# Side-chain edits in an antibody Fv modelled against a Streptomycetaceae DUF6624 domain-containing protein

Target, a DUF6624 domain-containing protein from Streptomycetaceae: MADHVDEGLRTELLARMDRDQQAREALGPAATDEEWARVNAVDADNTPWIMTVIAARGWPGRSLVGDDGATAAWLLVQHAPLEAQLTALPLLASAVAVGDAAFRDFAWLLDRIRMRQQLPQVFGSQFTRDRPSDPWQVYPMEKPEAAVDALRAAIGVDRVDTTRGILNPGT

Starting Fv, with the heavy and light chains each numbered sequentially: VH: EVQLVESGGGLVQPGGSLRLSCAASGFTVYGYWIHWVRQAPGKGLEWVASIKPSEGATYYADSVKGRFTISADTSKNTAYLQMNSLRAEDTAVYYCARDVFVGFMDFILYWGQGTLVTVSS VL: DIQMTQSPSSLSASVGDRVTITCRASQSIFGYLAWYQQKPGKAPKLLIYSASKLLSGVPSRFSGSRSGTDFTLTISSLQPEDFATYYCQQFFSRKSTFGQGTKVEIK

Modelled complex:
Amino acid sequence: MADHVDEGLRTELLARMDRDQQAREALGPAATDEEWARVNAVDADNTPWIMTVIAARGWPGRSLVGDDGATAAWLLVQHAPLEAQLTALPLLASAVAVGDAAFRDFAWLLDRIRMRQQLPQVFGSQFTRDRPSDPWQVYPMEKPEAAVDALRAAIGVDRVDTTRGILNPGT
Amino acid sequence: EVQLVESGGGLVQPGGSLRLSCAASGFTVYGYWIHWVRQAPGKGLEWVASIKPSEGATYYADSVKGRFTISADTSKNTAYLQMNSLRAEDTAVYYCARDVFVGFMDFILYWGQGTLVTVSS
Amino acid sequence: DIQMTQSPSSLSASVGDRVTITCRASQSIFGYLAWYQQKPGKAPKLLIYSASKLLSGVPSRFSGSRSGTDFTLTISSLQPEDFATYYCQQFFSRKSTFGQGTKVEIK
């Protein structure tokens, strides 16, 4: 019983991830106020829901909701306000420690939190640009790129330069 | 430079066994998803098996489950596909491949050259 | 398991033609789809990841799009080097699956 996937929770997570992604995919190159309002409304609905799930069930890891449900849970938190992210981070870390969540998901959430706190990131997961025409640049990192690349290799993520190349086609 | 080099293909009789090797360079196999993908002559691509050594995770296509075993030796930076109880329908070029992670997604970017396995009496 | 239904299985086209290839997933895979090109005797090459994002070095005549579980690869003006077989792949599930392929032949 405890080892069985909660299919109801998994299905709801996947449905909410789908709504999240579709709203973001609908943003045009010059996104309108209405398009952004739809994204904001989706996030405002998802955040209290996922935080209620986390409060009741702990981090929804692979054992509870399957691999795809766990990805969805992480994505909803990745798009949540900073306060919710800070609440969730240690629970995600605990799930990773026992193999119930991906370390890569923790790395991305940690870096998102640090960027929102105006601190250098640890894993080089966040990229920014000043103008739509500028190449994507890695957000400042705490350690030199070679040291960050070693951390990324340990969690199965390519070097920063490889990611930069993929994000900036034609360069 | 990321490179994957397959070896160990050849002619084998039905019911026989063969071990394929995927020697990796430019990265450490320990932290990455490594895949075997095969292509029978004149046919499409078929995913066979995947491993992520750091997580102890393996996955198999139903067509090979129970007969094939994917493994890795991190000290040799090499992944393996042990193929047992081979059948004529296992005849294919076997590719080794590796994921890259970008934009919250894993997808195969790096492919080896392939090694031919022929199962024929 | 997630089934990827690719169509057509083959097509004949002339240089300069617009070519459209489709894949349909048997369940939602969100944007977790890649497109590959393969020439005879060669390993596949990645063209598009995340349903619509062009890999560095791939010509801009290639594009991808998604509508629900339907995915489309488009070549806006076919060139001689584009005669090849094209595959979609879902990578949302660890048990990944490919479409059966589309052979694009010279008319």

All structures and effects on binding described here were computed, and none was measured in an experiment.

## Step 1: heavy F101M and light F92E

Together, heavy F101M and light F92E were predicted to be very harmful. In the starting design, heavy Phe101 in CDR-H3 lay against Arg104 and Trp108 on a target helix, while light Phe92 in CDR-L3 contacted target Leu14 and Asp68. The variant could not be placed on the target with confidence, so its contacts were unknown. Methionine lacks a flat ring, and glutamate may have brought an unwelcome negative charge near Asp68, but the two effects could not be separated. The starting sequence remained the working design.

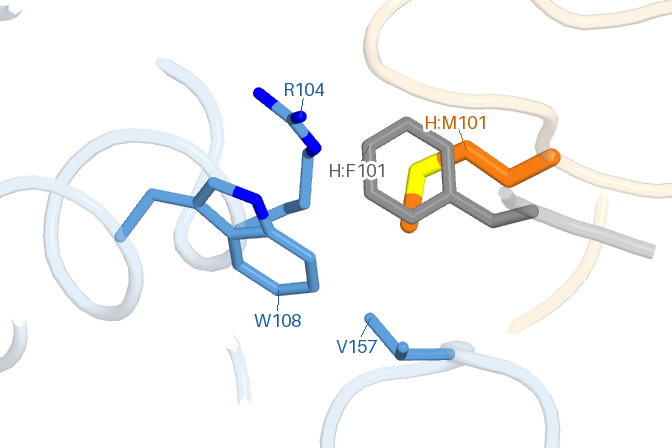
Heavy F101M beside target Arg104, Trp108 and Val157, with the old side chain in gray, the new one in orange and target residues in blue. Each close-up shows one of several predicted models, with close polar atoms joined by dashes; the description keeps to bonds found in a majority of the models.

## Step 2: heavy F101Q

Heavy F101Q, made alone, was predicted to be severely harmful and was discarded. No reliable binding pose emerged once glutamine replaced the ring that had rested on target Arg104 and Trp108. An aromatic ring can pack against both a tryptophan and the flat, charged end of an arginine, and a flexible polar amide probably could not do the same job.

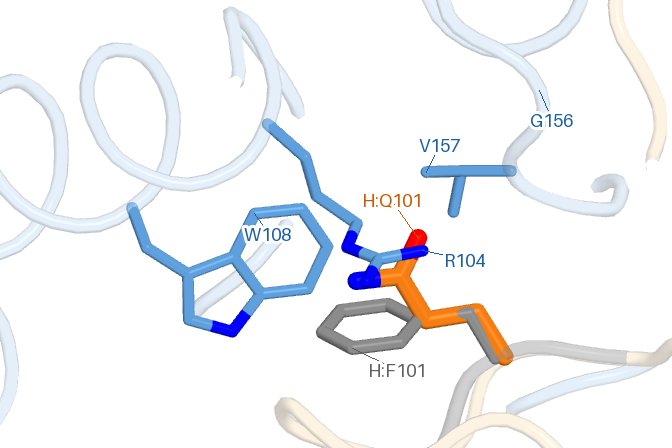
Heavy F101Q laid onto the earlier design's pose, with target Arg104, Trp108, Gly156 and Val157.

## Step 3: heavy V102S and light F92K

The combination of heavy V102S and light F92K was predicted to be harmless, though it brought no clear gain and was not kept. Heavy Val102 in CDR-H3 had packed against target Ile166, which the smaller serine only grazed. Light Lys92 retained the contact with target Leu14, plausibly through its aliphatic stem, but lost the one with Asp68. Elsewhere, light Arg94 gained a salt bridge to target Asp67, and heavy Phe104 lost its packing on target Trp74. These gains and losses may have cancelled.

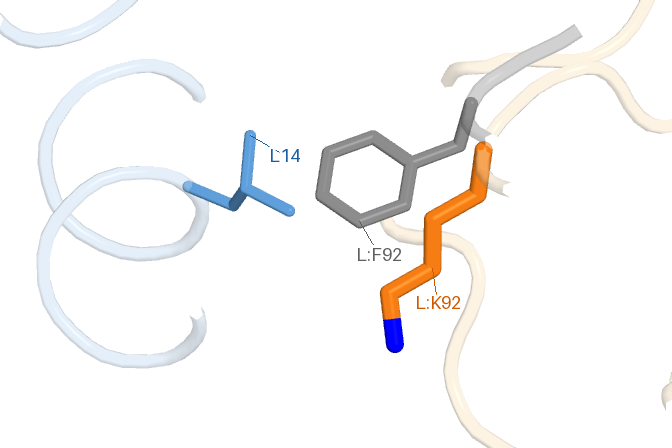
Light F92K and target Leu14, with the old binder laid onto the new pose.

## Step 4: heavy M105Q

Heavy M105Q was predicted to be helpful and entered the working design. Neither methionine nor glutamine at this CDR-H3 position made a persistent contact with the target, so the contacts did not explain the gain. An indirect effect on the loop's shape was one possibility.

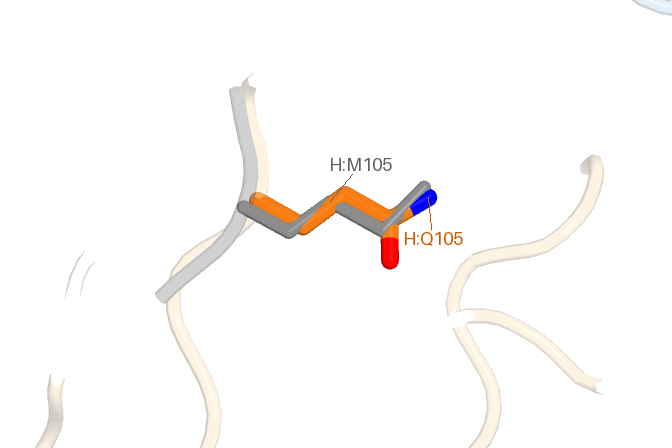
Heavy M105Q, with no target residue near enough to be drawn.

## Step 5: heavy F101E and light F30M

Pairing heavy F101E with light F30M was predicted to be highly harmful, and both edits were dropped. Heavy Phe101 had covered target Arg104 and Trp108, and light Phe30 in CDR-L1 had covered a helical patch formed by target Leu14, Met17 and Asp18. Without these rings, the modelled complex had no dependable pose. Glutamate might in principle have paired with Arg104, but nothing suggested that charge could replace aromatic packing. Because changing heavy Phe101 alone had already been very damaging, the step said little about light Met30.

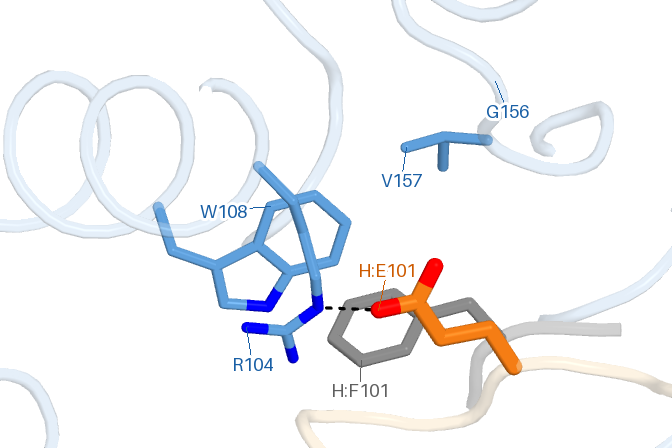
Heavy F101E near target Arg104, Trp108, Gly156 and Val157.

## Step 6: heavy D106W

A large harmful effect was predicted for heavy D106W, which was rejected. Heavy Asp106 in CDR-H3 had formed a salt bridge with target Arg104, whereas tryptophan merely brushed target Asp67. Light Tyr32 also lost its packing on target Met17, and light Leu55 its packing on Ile166. Heavy Lys52 no longer sat near the like charge of Arg104, but any relief was evidently too small. The bulky, neutral side chain appeared both to remove a charge pair and to shift the wider interface.

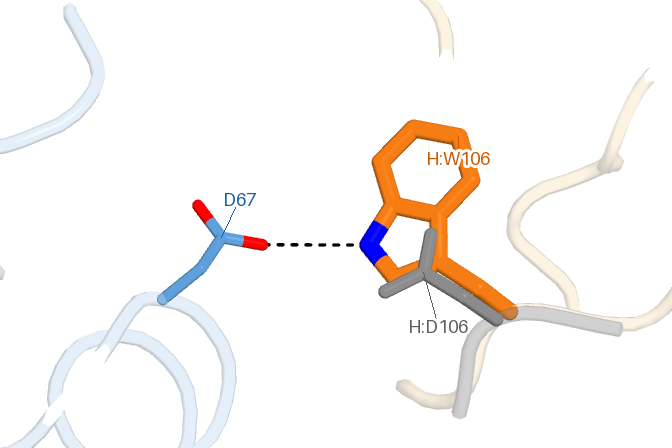
Heavy D106W and target Asp67, with the old binder laid onto the new pose.

## Step 7: heavy V102W and heavy F104Q

Heavy V102W with heavy F104Q was predicted to be strongly harmful, leaving the working design unchanged. Within CDR-H3, Val102 had packed on target Ile166 and Leu167, and Phe104 on target Trp74, Leu75 and Trp108. The variant's placement was too uncertain for new contacts to be assigned. Tryptophan may have been too large for the valine's site, or glutamine poorly suited to nonpolar neighbours, but neither edit was tested alone.

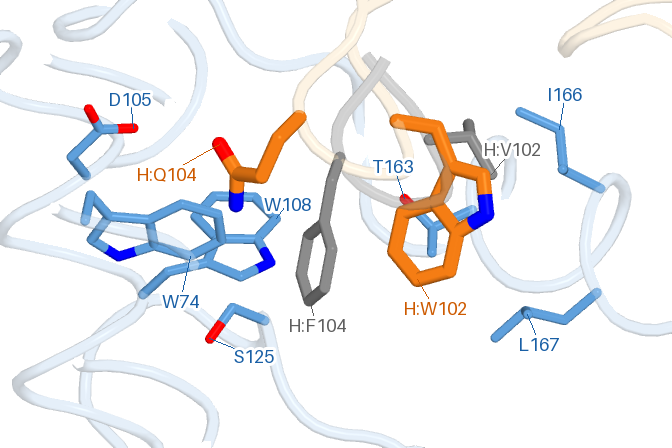
Heavy F104Q and V102W among target Trp74, Asp105, Trp108, Ser125, Thr163, Ile166 and Leu167.

## Step 8: heavy D106I and light R94L

Heavy D106I and light R94L were jointly predicted to be very harmful and were not carried forward. Isoleucine made only glancing contact with target Arg104, in place of the aspartate's salt bridge. At light position 94 in CDR-L3, both arginine and leucine only skimmed target Asp67. The lost salt bridge was the likelier cause, consistent with step 6, although a contribution from the light-chain edit could not be excluded.

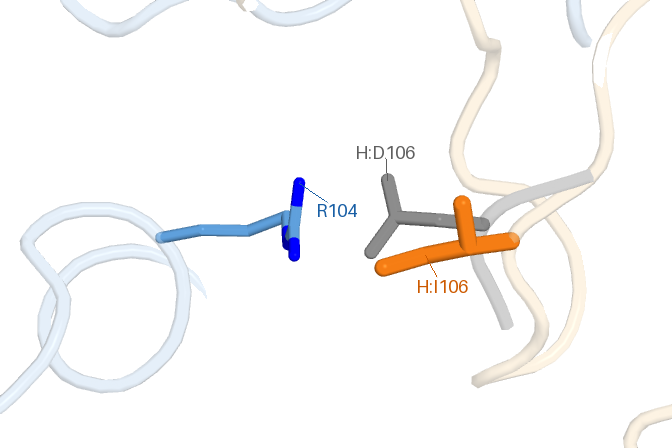
Heavy D106I beside target Arg104.

## Step 9: heavy G31N

The single edit heavy G31N was predicted to be helpful and was adopted. In the working design, this CDR-H1 glycine had made only marginal contact with target Ile155 and Gly156. Asparagine packed on target Ala153 and Ala154, near the end of a helix, and formed a hydrogen bond to the backbone of Ala153. Backbone carbonyls at a helix end often lack partners, which probably made a short side chain with a hydrogen-bond donor a good match.

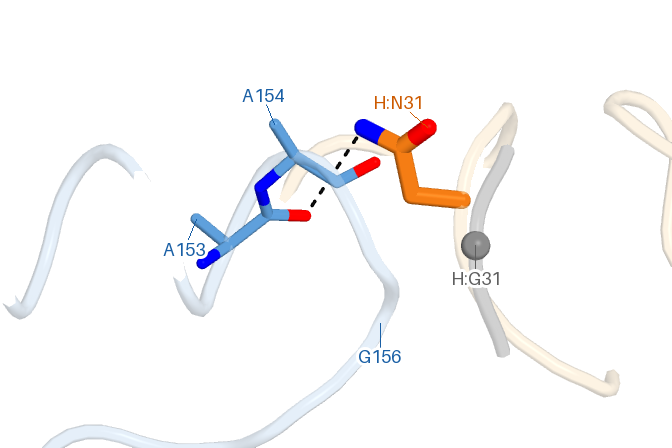
Heavy G31N next to target Ala153, Ala154 and Gly156.

## Step 10: heavy F101Y and light L55M

Made together, heavy F101Y and light L55M were predicted to be helpful, and both joined the working design. Heavy Tyr101 packed on target Arg104 and Trp108 as phenylalanine had. Light Met55 in CDR-L2 likewise preserved the leucine's contact with target Ile166. With the partners unchanged, the contacts did not reveal the source of the gain. The step did show that heavy position 101 tolerated a second aromatic residue, in contrast to the earlier variants that lacked a ring there.

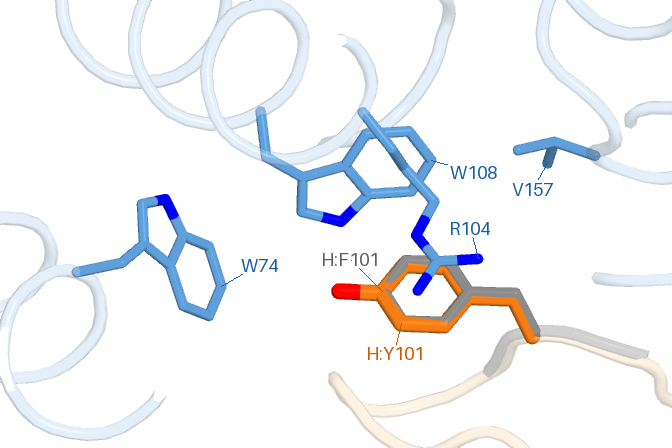
Heavy F101Y with target Trp74, Arg104, Trp108 and Val157.

## Step 11: heavy F104G and light F91Y

The prediction for heavy F104G with light F91Y was a helpful effect, and the pair was retained. Heavy Phe104 had packed on target Trp74, Leu75, Gln78 and Trp108, whereas glycine was only just in reach of the two tryptophans. Light position 91 in CDR-L3 had no lasting target contact before or after. Heavy Tyr101, however, gained packing on target Val157. Glycine may have let CDR-H3 settle differently, or light Tyr91 may have supported the loop indirectly. In either case, the ring at heavy position 104 was dispensable in this setting despite its extensive contacts.

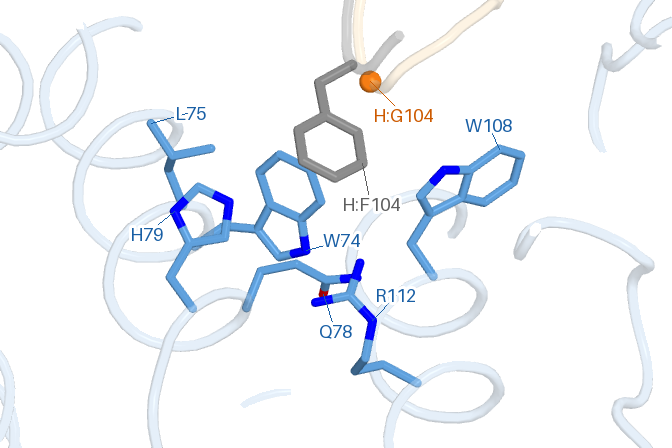
Heavy F104G facing target Trp74, Leu75, Gln78, His79, Trp108 and Arg112.

## Step 12: heavy Y32V and heavy R98Y

Heavy Y32V combined with heavy R98Y was predicted to be severely harmful and was set aside. Both original residues had engaged the same target loop. Tyr32 in CDR-H1 had packed on Gly156 and hydrogen-bonded to the backbone of Val157, while Arg98 in CDR-H3 had formed a salt bridge with Asp158. The variant yielded no trustworthy pose. Valine has no hydroxyl and tyrosine no positive charge, so the loop probably lost both polar attachments at once.

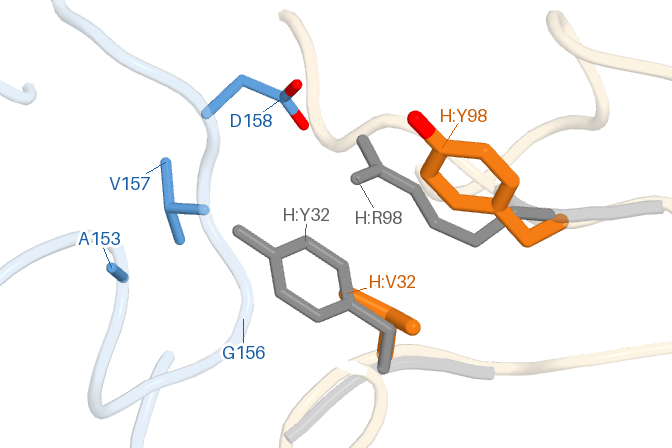
Heavy Y32V and R98Y laid onto the earlier design's pose, with target Ala153, Gly156, Val157 and Asp158.

## Step 13: heavy Y32E

On its own, heavy Y32E was predicted to be highly harmful, and the working design kept its tyrosine. Glutamate still packed on target Gly156 but lost the hydrogen bond to the Val157 backbone. A new bond from heavy Asn31 to the backbone of target Ala154 did not compensate. Tyrosine's reach and hydroxyl thus seemed important, and a negative charge near target Asp158 may have added to the penalty.

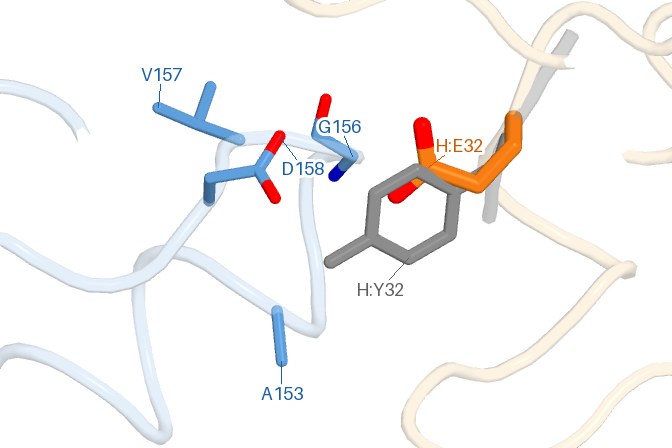
Heavy Y32E near target Ala153, Gly156, Val157 and Asp158.

## Step 14: heavy E55H

Heavy E55H was predicted to be harmful, though less so than the preceding edit, and was not adopted. Heavy Glu55 in CDR-H2 had formed a salt bridge with target Arg62, whereas histidine held no stable contact. The hydrogen bond from heavy Tyr32 to target Val157 also disappeared. A largely neutral histidine presumably could not replace the carboxylate as a partner for arginine.

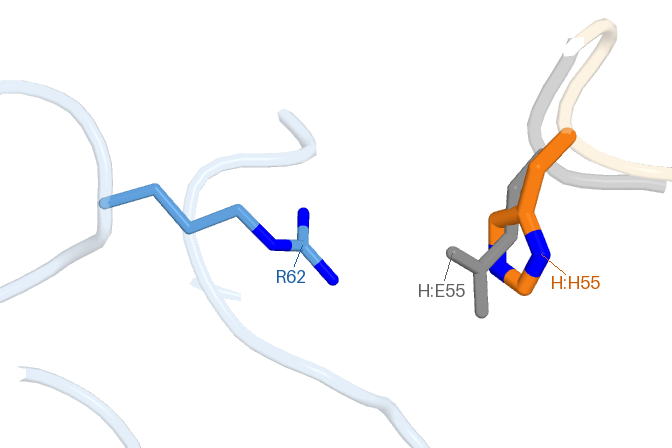
Heavy E55H and target Arg62.

## The resulting design

The best design overall was the one reached in step 11, carrying heavy G31N, F101Y, F104G and M105Q with light L55M and F91Y. It had a confidently modelled interface and was predicted to bind far better than the starting Fv.

Final sequence: VH: EVQLVESGGGLVQPGGSLRLSCAASGFTVYNYWIHWVRQAPGKGLEWVASIKPSEGATYYADSVKGRFTISADTSKNTAYLQMNSLRAEDTAVYYCARDVYVGGQDFILYWGQGTLVTVSS VL: DIQMTQSPSSLSASVGDRVTITCRASQSIFGYLAWYQQKPGKAPKLLIYSASKLMSGVPSRFSGSRSGTDFTLTISSLQPEDFATYYCQQYFSRKSTFGQGTKVEIK

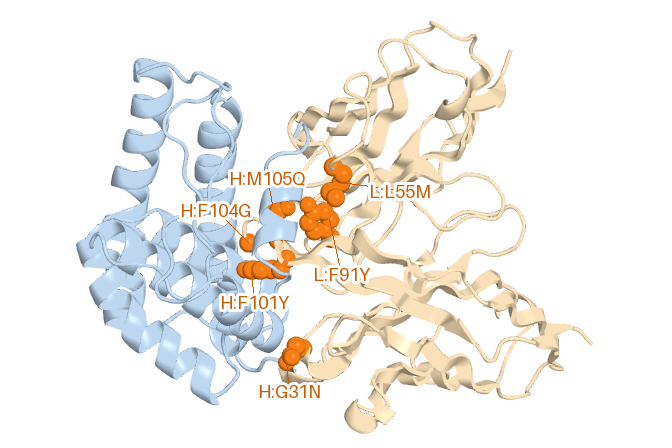
The whole final complex, with the target in pale blue, the binder in pale orange and side chains that differ from the start as orange spheres.

## What the predictions favored against this target

The predictions favored two kinds of partner for target Arg104: an aromatic ring at heavy position 101, which also covered Trp108, and an aspartate at heavy position 106. Along target Ala153 to Asp158, they favored side chains able to bond to the backbone, namely heavy Asn31 and Tyr32, with heavy Arg98 pairing with Asp158. Target Arg62 was better served by glutamate than by histidine at heavy position 55.

Nonpolar contacts completed the modelled interface. Heavy Val100 and Val102 and light Tyr49 and Met55 gathered around target Ile166, while light Phe30 and Tyr32 covered Met17. Light Arg66 paired with target Asp18 and Glu25, and heavy Tyr59 hydrogen-bonded to Asp67. Most of these contacts were never tested individually.

The changes to avoid, on this evidence, were removing the ring at heavy position 101, replacing heavy Tyr32 and giving up the negative charge at heavy position 106 or 55. Tryptophan at heavy position 102 and glutamine at 104 were disfavored as a pair. Extra bulk was not needed everywhere, since the best design had glycine at heavy position 104, and the predicted gain from heavy Gln105 came without a steady target contact at that position.